The target is a PqqD family protein from Coprococcus catus.

Target sequence: MKKIKQFAMKKIADDYILIPRYETAEEMSDVITLSETAAYIYQLVDQCETIAELTEQVSRYYHIDAAVIAADIEETLHQLAAAGLITLSS

Starting antibody Fv, numbered sequentially along each chain: VH: EVKLEESGAELVRPGASVTLSCAASGYTFTNYNVHWVKQPPVGGLEWIGTLAPIFDKRAYNQNFKGRATLTADKSSSTAYMELRSLTSEDSAVYYCTRQAENEDFDEPISPFAYWGQGTSVTVSS VL: DIQMTQSPSSLSASLGGKVTITCQSSQDIKKYLGWYQHKPGKGPRLLIHYASNLAPDIPSRFSGSGSGRDYSFSISNLEPEDTATYYCLQDDKLPLTFGAGTKLELK

Modelled complex:
């Protein structure tokens, strides 16, 4: 799992906004908003080698069983990949 | 100002059920886990379970599994705990508590950072 | 389940003094341990999380330390309002488990 693009993350209220590090007008138009959970998962992507490792860290952070949230974590990773924010596998 | 306002004292008979409420304000209810903790008249504190609104999932202490049900009403930002088949051993103060927030995700957070005032439940025949 | 052995069960101490309370876990909990103050008629109050980190607005006369299975909590410069029951809590693994508590009285 790897991040595709470099973004600056800023919290506004309870949402997280990914702002491209480039300061041109075209690049600034690509603002992406993540929920707190999606932002946390995004931040872990480069720190974990496997989805299982990432799921275990999320489980500890939220104090809920890994098995209970595993499907939600995988769905979030697929959504991040579909949005062009991460690559999955290899 | 995070606030957890719990429902009033309950006097119930053995075998009955009770539903306790925890009305949350001062934050986005669905962003943070809510936990329930029991304080019996004698002895220490015991974790009952966790409601994770972000995932719509629950975790329970096995000592309460099958008797406790955690639910929430997102529109009123209120968490609920139903406790069934009450005995005198269920006489206790029950707290709801919320996890800490973490702005930059760089350290572990406490599960029990904000606490309600507690609800007294008395089970008597 | 992770058992938390808290010592002592009760303490009596002098104003301005210092006390230390310990918790030992039945397995390594990787510093996932908090300390709480509980007074009658009120909800518990978080003092310390992750073994040594002060919670917001908690005075620095409260401190915590430890790793692995062995953790300590201290209150220095004791004040009358420190009369309370103190609990440790491990949050490494479910079920979340508390120590049995330590009653502190000031004389």
């Amino acid at each position: 799992m790897k991040k595709i693009k470099q973004f600056a993350m800023k919290k506004i209220a309870d949402d997280y906004i990914l702002i491209p590090r480039y300061e041109t007008a075209e690049e600034m138009s690509d603002v992406i908003t993540l929920s707190e959970t999606a932002a946390y998962i995004y931040q872990l992507v480069d720190q974990c080698e496997t989805i299982a490792e990432l799921t275990e860290q999320v489980s500890r952070y939220y104090h809920i069983d890994a098995a209970v949230i595993a499907a939600d974590i995988e769905e979030t990773l697929h959504q991040l990949a579909a949005a062009g924010l991460i690559t999955l596998s290899s | 100002e995070v606030k957890l306002e719990e429902s009033g004292a309950e006097l119930v008979r053995p075998g009955a059920s009770v539903t306790l409420s925890c009305a949350a304000s001062g934050y986005t209810f669905t962003n943070y886990n809510v936990h329930w903790v029991k304080q019996p008249p004698v002895g220490g504190l015991e974790w009952i379970g966790t409601l994770a609104p972000i995932f719509d999932k629950r975790a329970y202490n096995q000592n309460f599994k099958g008797r406790a049900t955690l639910t929430a009403d997102k529109s009123s930002s209120t968490a609920y705990m139903e406790l069934r088949s009450l005995t005198s051993e269920d006489s206790a103060v029950y707290y709801c508590t919320r996890q800490a927030e973490n702005e930059d995700f760089d350290e572990p957070i406490s599960p029990f950072a904000y606490w309600g005032q507690g609800t007294s439940v008395t089970v008597s025949s | 389940d992770i058992q938390m052995t808290q010592s002592p069960s009760s303490l009596s101490a002098s104003l301005g003094g210092k006390v230390t309370i310990t918790c030992q876990s039945s397995q390594d909990i990787k510093k996932y341990l908090g300390w709480y103050q509980h007074k009658p008629g009120k909800g518990p109050r978080l003092l310390i999380h992750y073994a040594s980190n002060l919670a917001p607005d908690i005075p620095s006369r409260f401190s915590g330390s430890g790793s692995g299975r062995d953790y300590s909590f201290s209150i220095s410069n004791l004040e009358p309002e420190d009369t309370a029951t103190y609990y440790c809590l491990q949050d490494d693994k479910l079920p979340l488990t508390f120590g049995a508590g330590t009653k502190l009285e000031l004389k």

All structures and binding effects described here are computed, and none has been measured.

The predicted outcome of H:E103L/L:L96I is no real change in engagement of the target. (H: and L: mark the antibody's heavy and light chains; residues without a prefix belong to the target.) H:Glu103 in CDR-H3 rests against Lys11, which leucine only grazes, while isoleucine at L:96 in CDR-L3 sits more closely against His63 than the original leucine. Nearby contacts also shift in both directions, so gains and losses may cancel. The starting design remains the template, the sequence on which new edits are made.

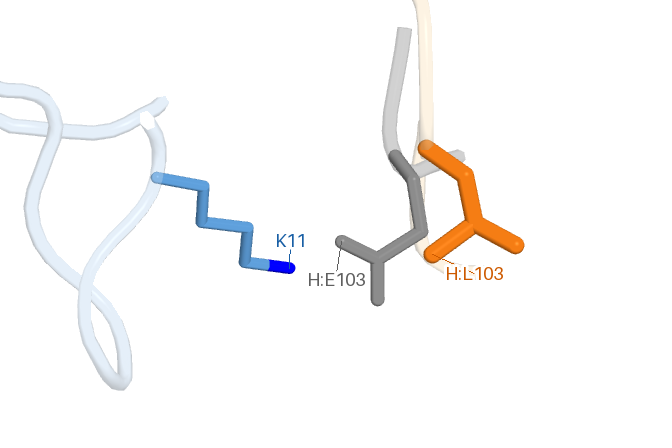
H:E103L near Lys11, with the old side chain in gray, the new one in orange and target residues in blue. Only one of the repeated predictions is pictured each time, with dashes for its possible hydrogen bonds; the description keeps to bonds found in a majority of the models.

Next is H:N33F/H:F105V/H:I109S, and predicted affinity worsens sharply. In the template, H:Asn33 in CDR-H1 hydrogen-bonds to the Tyr62 backbone. In CDR-H3, H:Phe105 nestles among Tyr16, Glu36, Ala39, Tyr40, Gln43 and Tyr61, and H:Ile109 leans on Tyr61. The variant cannot be placed reliably on the target. It gives up a hydrogen-bonding group and shrinks two hydrophobic side chains, and any of these edits could be responsible.

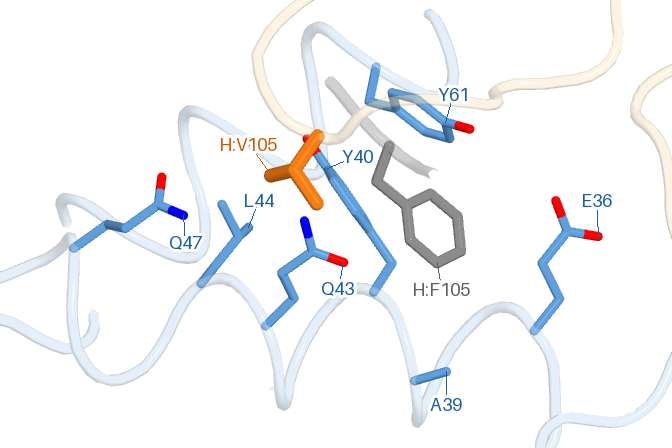
H:F105V laid onto the earlier design's pose, with Glu36, Ala39, Tyr40, Gln43 and Tyr61 among the residues drawn.

For the H:F55V/H:I109M variant, computed affinity falls relative to the template. H:Phe55 in CDR-H2 fills a largely hydrophobic patch formed by Thr37, Tyr62, Ile69, Asp72 and Ile73, which valine is probably too short to span. Methionine also puts a more flexible chain where isoleucine meets Tyr61. No dependable pose emerges, and the two effects cannot be separated.

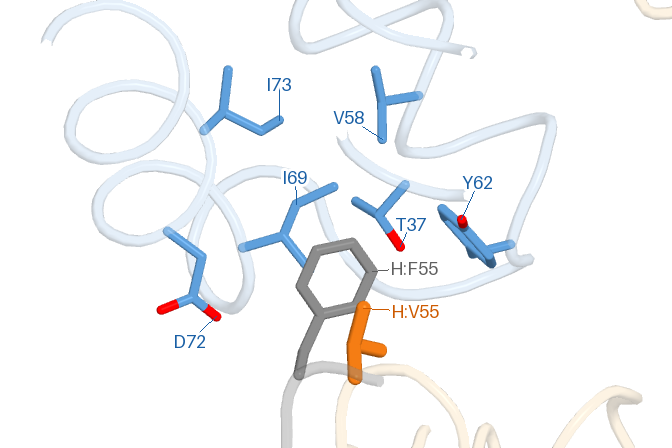
H:F55V with Thr37, Val58, Tyr62, Ile69, Asp72 and Ile73.

H:F105Y on its own produces looser predicted binding than the template. The edit adds just a hydroxyl to the ring lying between Tyr16, Ala39, Tyr40 and their neighbors, yet the complex no longer settles into a convincing arrangement. My reading is that this pocket has little room for the extra atom, or no suitable hydrogen-bond partner for it.

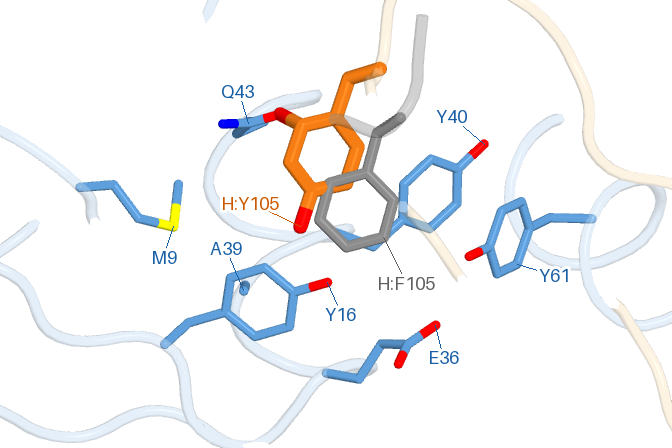
H:F105Y with Met9, Tyr16, Glu36, Ala39, Tyr40, Gln43 and Tyr61.

The H:K57L/H:I109K/L:D91N variant is expected to bind far less tightly than the template. H:Lys57 in CDR-H2 lies along Val68 and forms a salt bridge with Asp72, which leucine cannot do. Lysine at H:109 brings a charge to the Tyr61 contact, and asparagine at L:91 neutralizes a CDR-L3 aspartate that hydrogen-bonds to His63. With the variant's position on the target uncertain, no single edit can be blamed.

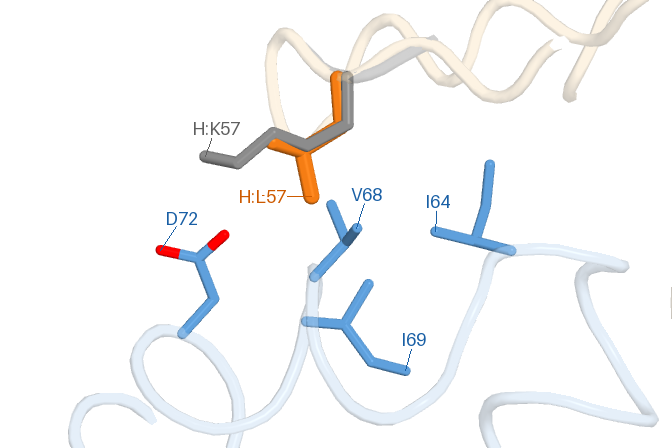
H:K57L with Ile64, Val68, Ile69 and Asp72.

The modelled outcome of H:F105E is a large loss of engagement, with no trustworthy pose. Glutamate replaces the aromatic surface that meets Tyr16 and Tyr40 with a carboxylate, which is costly to bury and would sit close to Glu36. That likely explains why it fares worse than tyrosine, which at least keeps the ring.

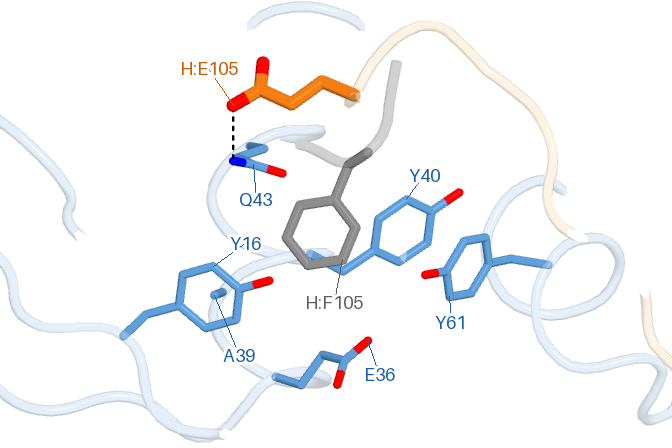
H:F105E with Tyr16, Glu36, Ala39, Tyr40, Gln43 and Tyr61.

With H:N31L/L:D91S, predicted affinity is roughly maintained. Leucine at H:31 in CDR-H1 settles against Asp14, which asparagine only brushes. Serine at L:91 loses the aspartate's hydrogen bonds to His63, while H:Asn102 picks up hydrogen bonds to Tyr16 and Tyr61. The L:Asp91 bonds therefore look dispensable, at least with these compensations. The template is unchanged.

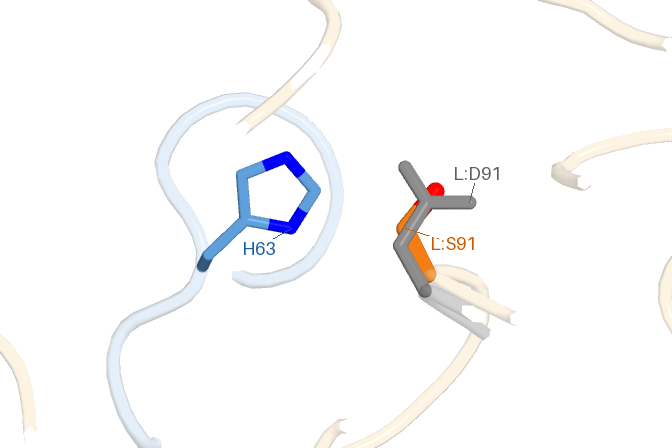
L:D91S beside His63.

For the L:L96P variant, computed affinity falls steeply. L:Leu96 makes only glancing contact with His63, so lost packing hardly explains why the variant has no reliable pose. Isoleucine is tolerated here in the first design, which suggests a problem specific to proline. It restricts the backbone and, directly after L:Pro95, may distort CDR-L3.

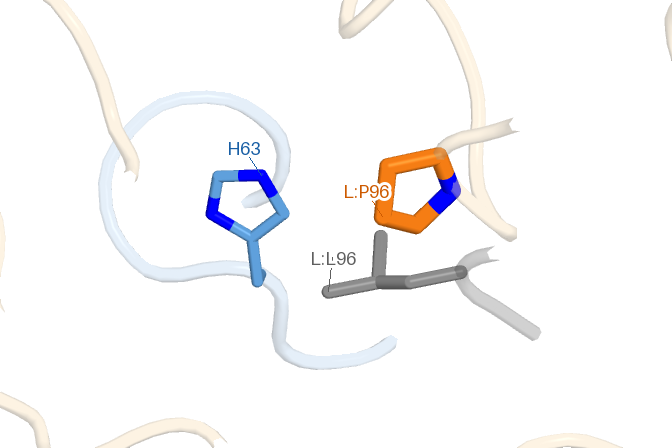
L:L96P beside His63.

L:L94R produces tighter predicted binding than the template. L:Leu94 in CDR-L3 lies against His63 and Ile64. Arginine keeps those contacts and adds a hydrogen bond to the His63 backbone and a salt bridge with Asp65. It appears to suit this loop because its aliphatic stem can stand in for leucine while its charged tip reaches polar partners. Elsewhere, H:Phe55 gains contact with Val58 and H:Phe105 loses Tyr61. This design becomes the template.

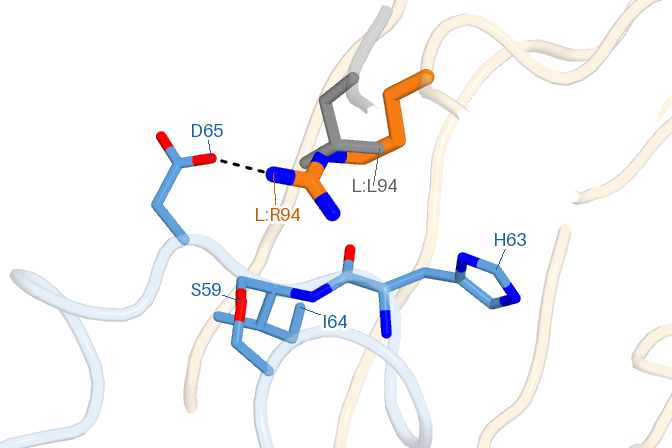
L:L94R with Ser59, His63, Ile64 and Asp65.

The L:D91F variant is predicted to bind less tightly than the new template. L:Asp91 now only skims His63, whereas phenylalanine presses against it. The contacts alone do not explain the loss. Since the small serine is tolerated in an earlier pair of edits, a bulky ring may crowd this spot.

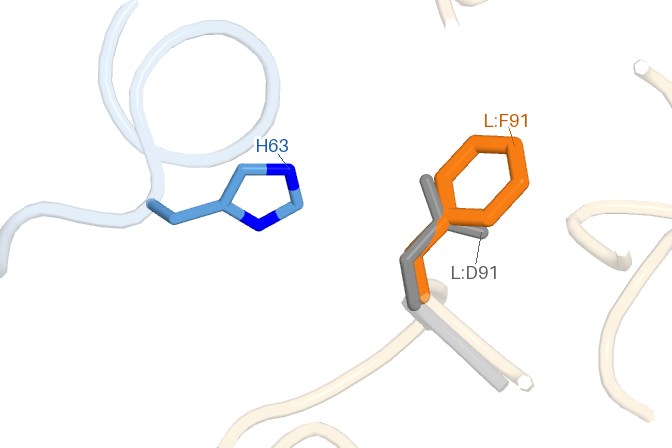
L:D91F beside His63.

The computed outcome of H:A100S/H:F105G is a heavy loss of engagement, and the binding geometry becomes uncertain. H:Ala100 in CDR-H3 is only marginally in contact with Glu36, while glycine at H:105 empties the pocket by Tyr16 and Tyr40 and makes the loop more flexible. Given the other results at H:105, glycine is the likelier cause, though serine is not tested alone.

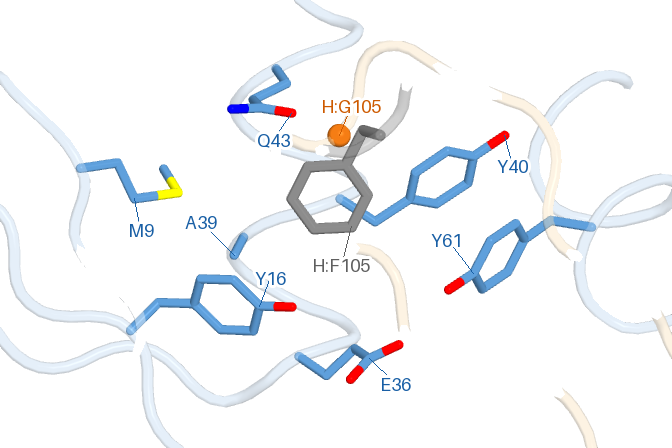
H:F105G with Met9, Tyr16, Glu36, Ala39, Tyr40, Gln43 and Tyr61.

With H:Y27R/H:N102S, expected affinity holds about steady. Position H:27 in CDR-H1 stays on the fringe near Asp14, and arginine forms no salt bridge there. In CDR-H3, the backbone hydrogen bonds from H:Asn102 to Tyr16 and Glu36 give way to a serine contact with Tyr61. CDR-H1 loses hydrogen bonds to Asp14 while CDR-H2 gains packing, apparently an even trade. Neither edit is kept.

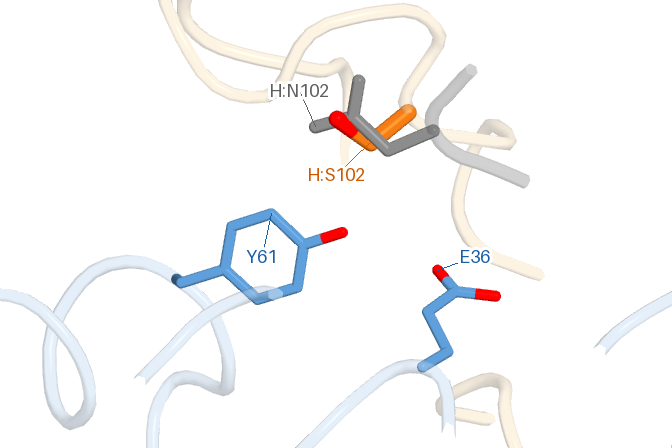
H:N102S with Glu36 and Tyr61.

For the H:T28N/H:I54V variant, predicted affinity rises. Asparagine at H:28 in CDR-H1 keeps threonine's packing and backbone hydrogen bond with Asp14. Valine at H:54 in CDR-H2 still meets Thr37 and now also touches Tyr62, perhaps because the shorter side chain lets the loop sit closer. That is the visible difference, but the edits are only tested together. Both enter the template.

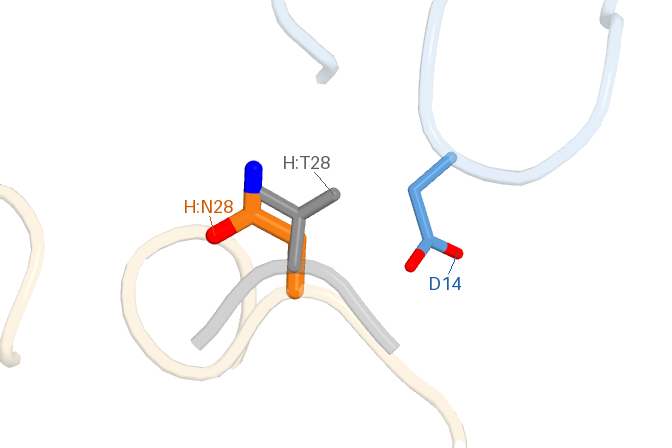
H:T28N beside Asp14.

H:K57Y/H:I109T/L:R94H produces much looser modelled binding than the template. Tyrosine cannot replace the H:Lys57 salt bridge to Asp72, and histidine, shorter and mostly neutral, is a poor substitute for L:Arg94 opposite Asp65. Threonine also makes the contact with Tyr61 more polar. The variant has no credible pose. Losing both ion pairs is a plausible reason, although the individual costs are unknown.

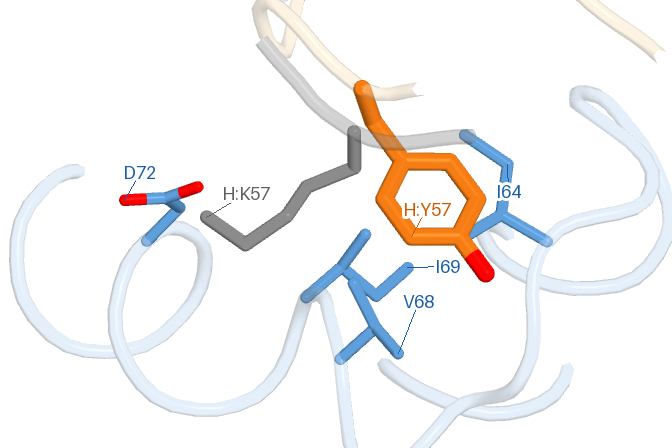
H:K57Y with Ile64, Val68, Ile69 and Asp72.

The H:Y32V/H:I109V/L:K30S variant is predicted to bind more tightly than the template. Valine at H:32 in CDR-H1 gives up tyrosine's hydrogen bonds to Asp14 and Glu36 and makes no lasting contact, while valine at H:109 stays against Tyr61. Serine at L:30 in CDR-L1 removes a positive charge near Arg60, presumably easing repulsion. CDR-H3 also trades contacts: H:Asn102 loses its backbone hydrogen bonds, H:Glu101 gains a salt bridge to Lys11, and H:Gln99 bonds to the Tyr61 backbone. The credit cannot be divided, and all three edits join the template.

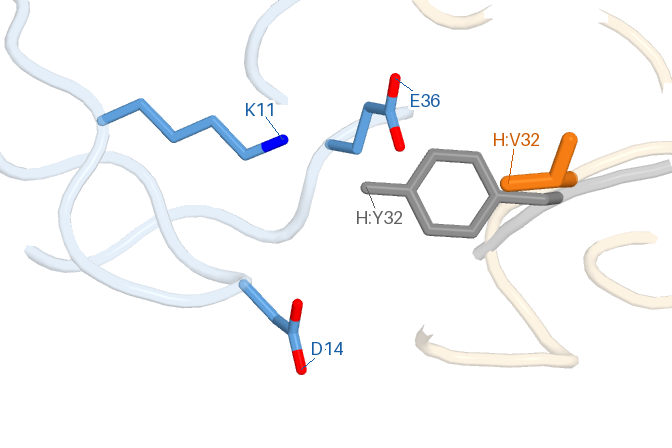
H:Y32V with Lys11, Asp14 and Glu36.

The predicted outcome of H:N28T/H:T50L/L:D92I is a large loss of engagement. Returning to threonine at H:28 weakens the contact with Asp14. Leucine at H:50 in CDR-H2 adds packing against His63 and Ile64, but isoleucine at L:92 in CDR-L3 loses the aspartate's salt bridge and backbone hydrogen bond to Arg60. The bridge from H:Lys57 to Asp72 disappears too. The lost polar pairings seem to outweigh the added hydrophobic contact.

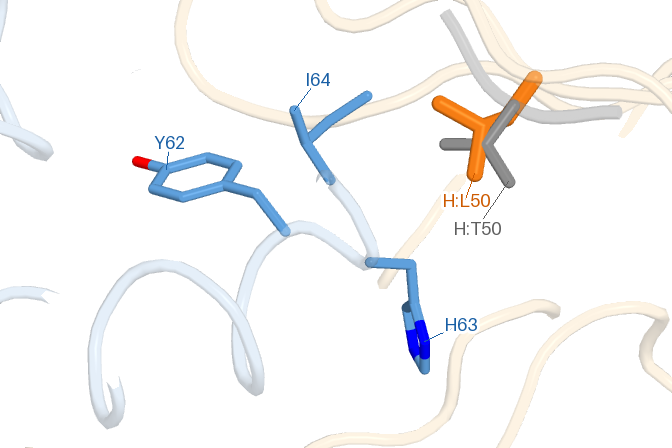
H:T50L with Tyr62, His63 and Ile64.

With H:F55I/H:F105Y, computed affinity drops sharply. Isoleucine at H:55 retains only a faint contact with Ile69 from the broad patch that phenylalanine covers. Tyrosine at H:105 keeps Tyr16 and Gln43 but loses Met9, Glu36, Ala39 and Tyr40. Both sites are poorly filled, consistent with the earlier losses when these phenylalanines are replaced.

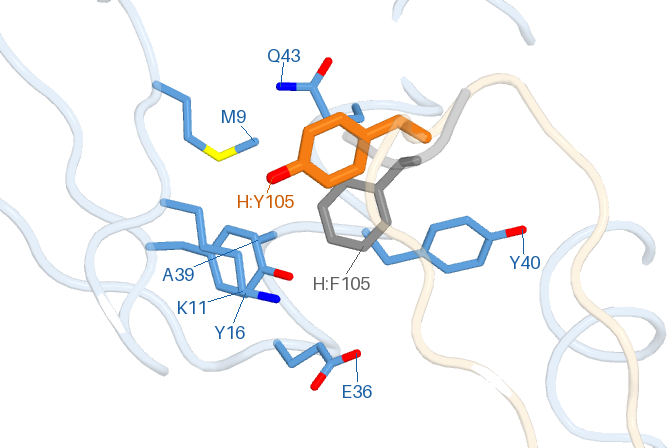
H:F105Y with Met9, Lys11, Tyr16, Glu36, Ala39, Tyr40 and Gln43.

The best design overall carries H:T28N/H:Y32V/H:I54V/H:I109V/L:K30S/L:L94R. It is predicted to bind far better than the start, with moderate confidence in the modelled interface.

Final sequence: VH: EVKLEESGAELVRPGASVTLSCAASGYNFTNVNVHWVKQPPVGGLEWIGTLAPVFDKRAYNQNFKGRATLTADKSSSTAYMELRSLTSEDSAVYYCTRQAENEDFDEPVSPFAYWGQGTSVTVSS VL: DIQMTQSPSSLSASLGGKVTITCQSSQDISKYLGWYQHKPGKGPRLLIHYASNLAPDIPSRFSGSGSGRDYSFSISNLEPEDTATYYCLQDDKRPLTFGAGTKLELK

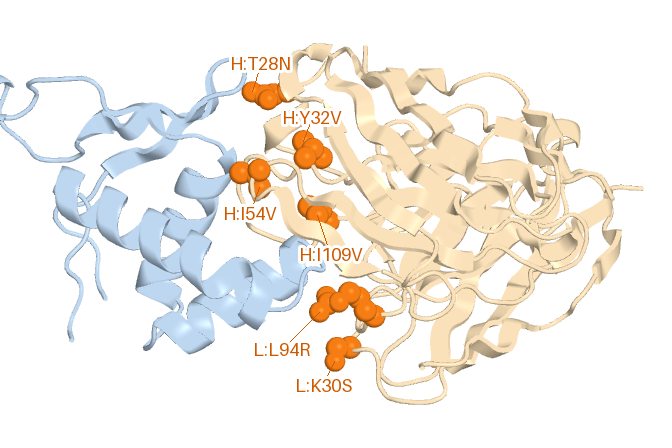
The whole final complex, with the target in pale blue, the binder in pale orange and side chains that differ from the start as orange spheres.

The predictions favor a binder anchored by two phenylalanines. H:Phe105 occupies the pocket lined by Met9, Tyr16, Glu36, Ala39, Tyr40 and Gln43, where even tyrosine is disfavored. H:Phe55 covers Thr37, Val58, Tyr62, Ile69 and Ile73, and designs with a smaller aliphatic residue there fare worse, though always alongside another edit. Compact hydrophobic residues fit nearby, with valine at H:54 against Thr37 and Tyr62 and at H:109 against Tyr61.

Around these anchors, the models favor complementary charges. Arginine at L:94, reaching Asp65 while lying against His63 and Ile64, is the one gain traced to a single edit. Lysine at H:57 for Asp72, aspartate at L:92 for Arg60 and a neutral residue at L:30 are supported only by combined edits. In the final model, H:Glu101 also pairs with Lys11, and H:Asn33 and H:Gln99 hydrogen-bond to the backbone of Tyr62 and Tyr61, respectively.

The predictions argue against shrinking either anchor, making H:105 polar or charged, trading salt bridges for hydrophobic bulk, and placing phenylalanine at L:91 or proline at L:96.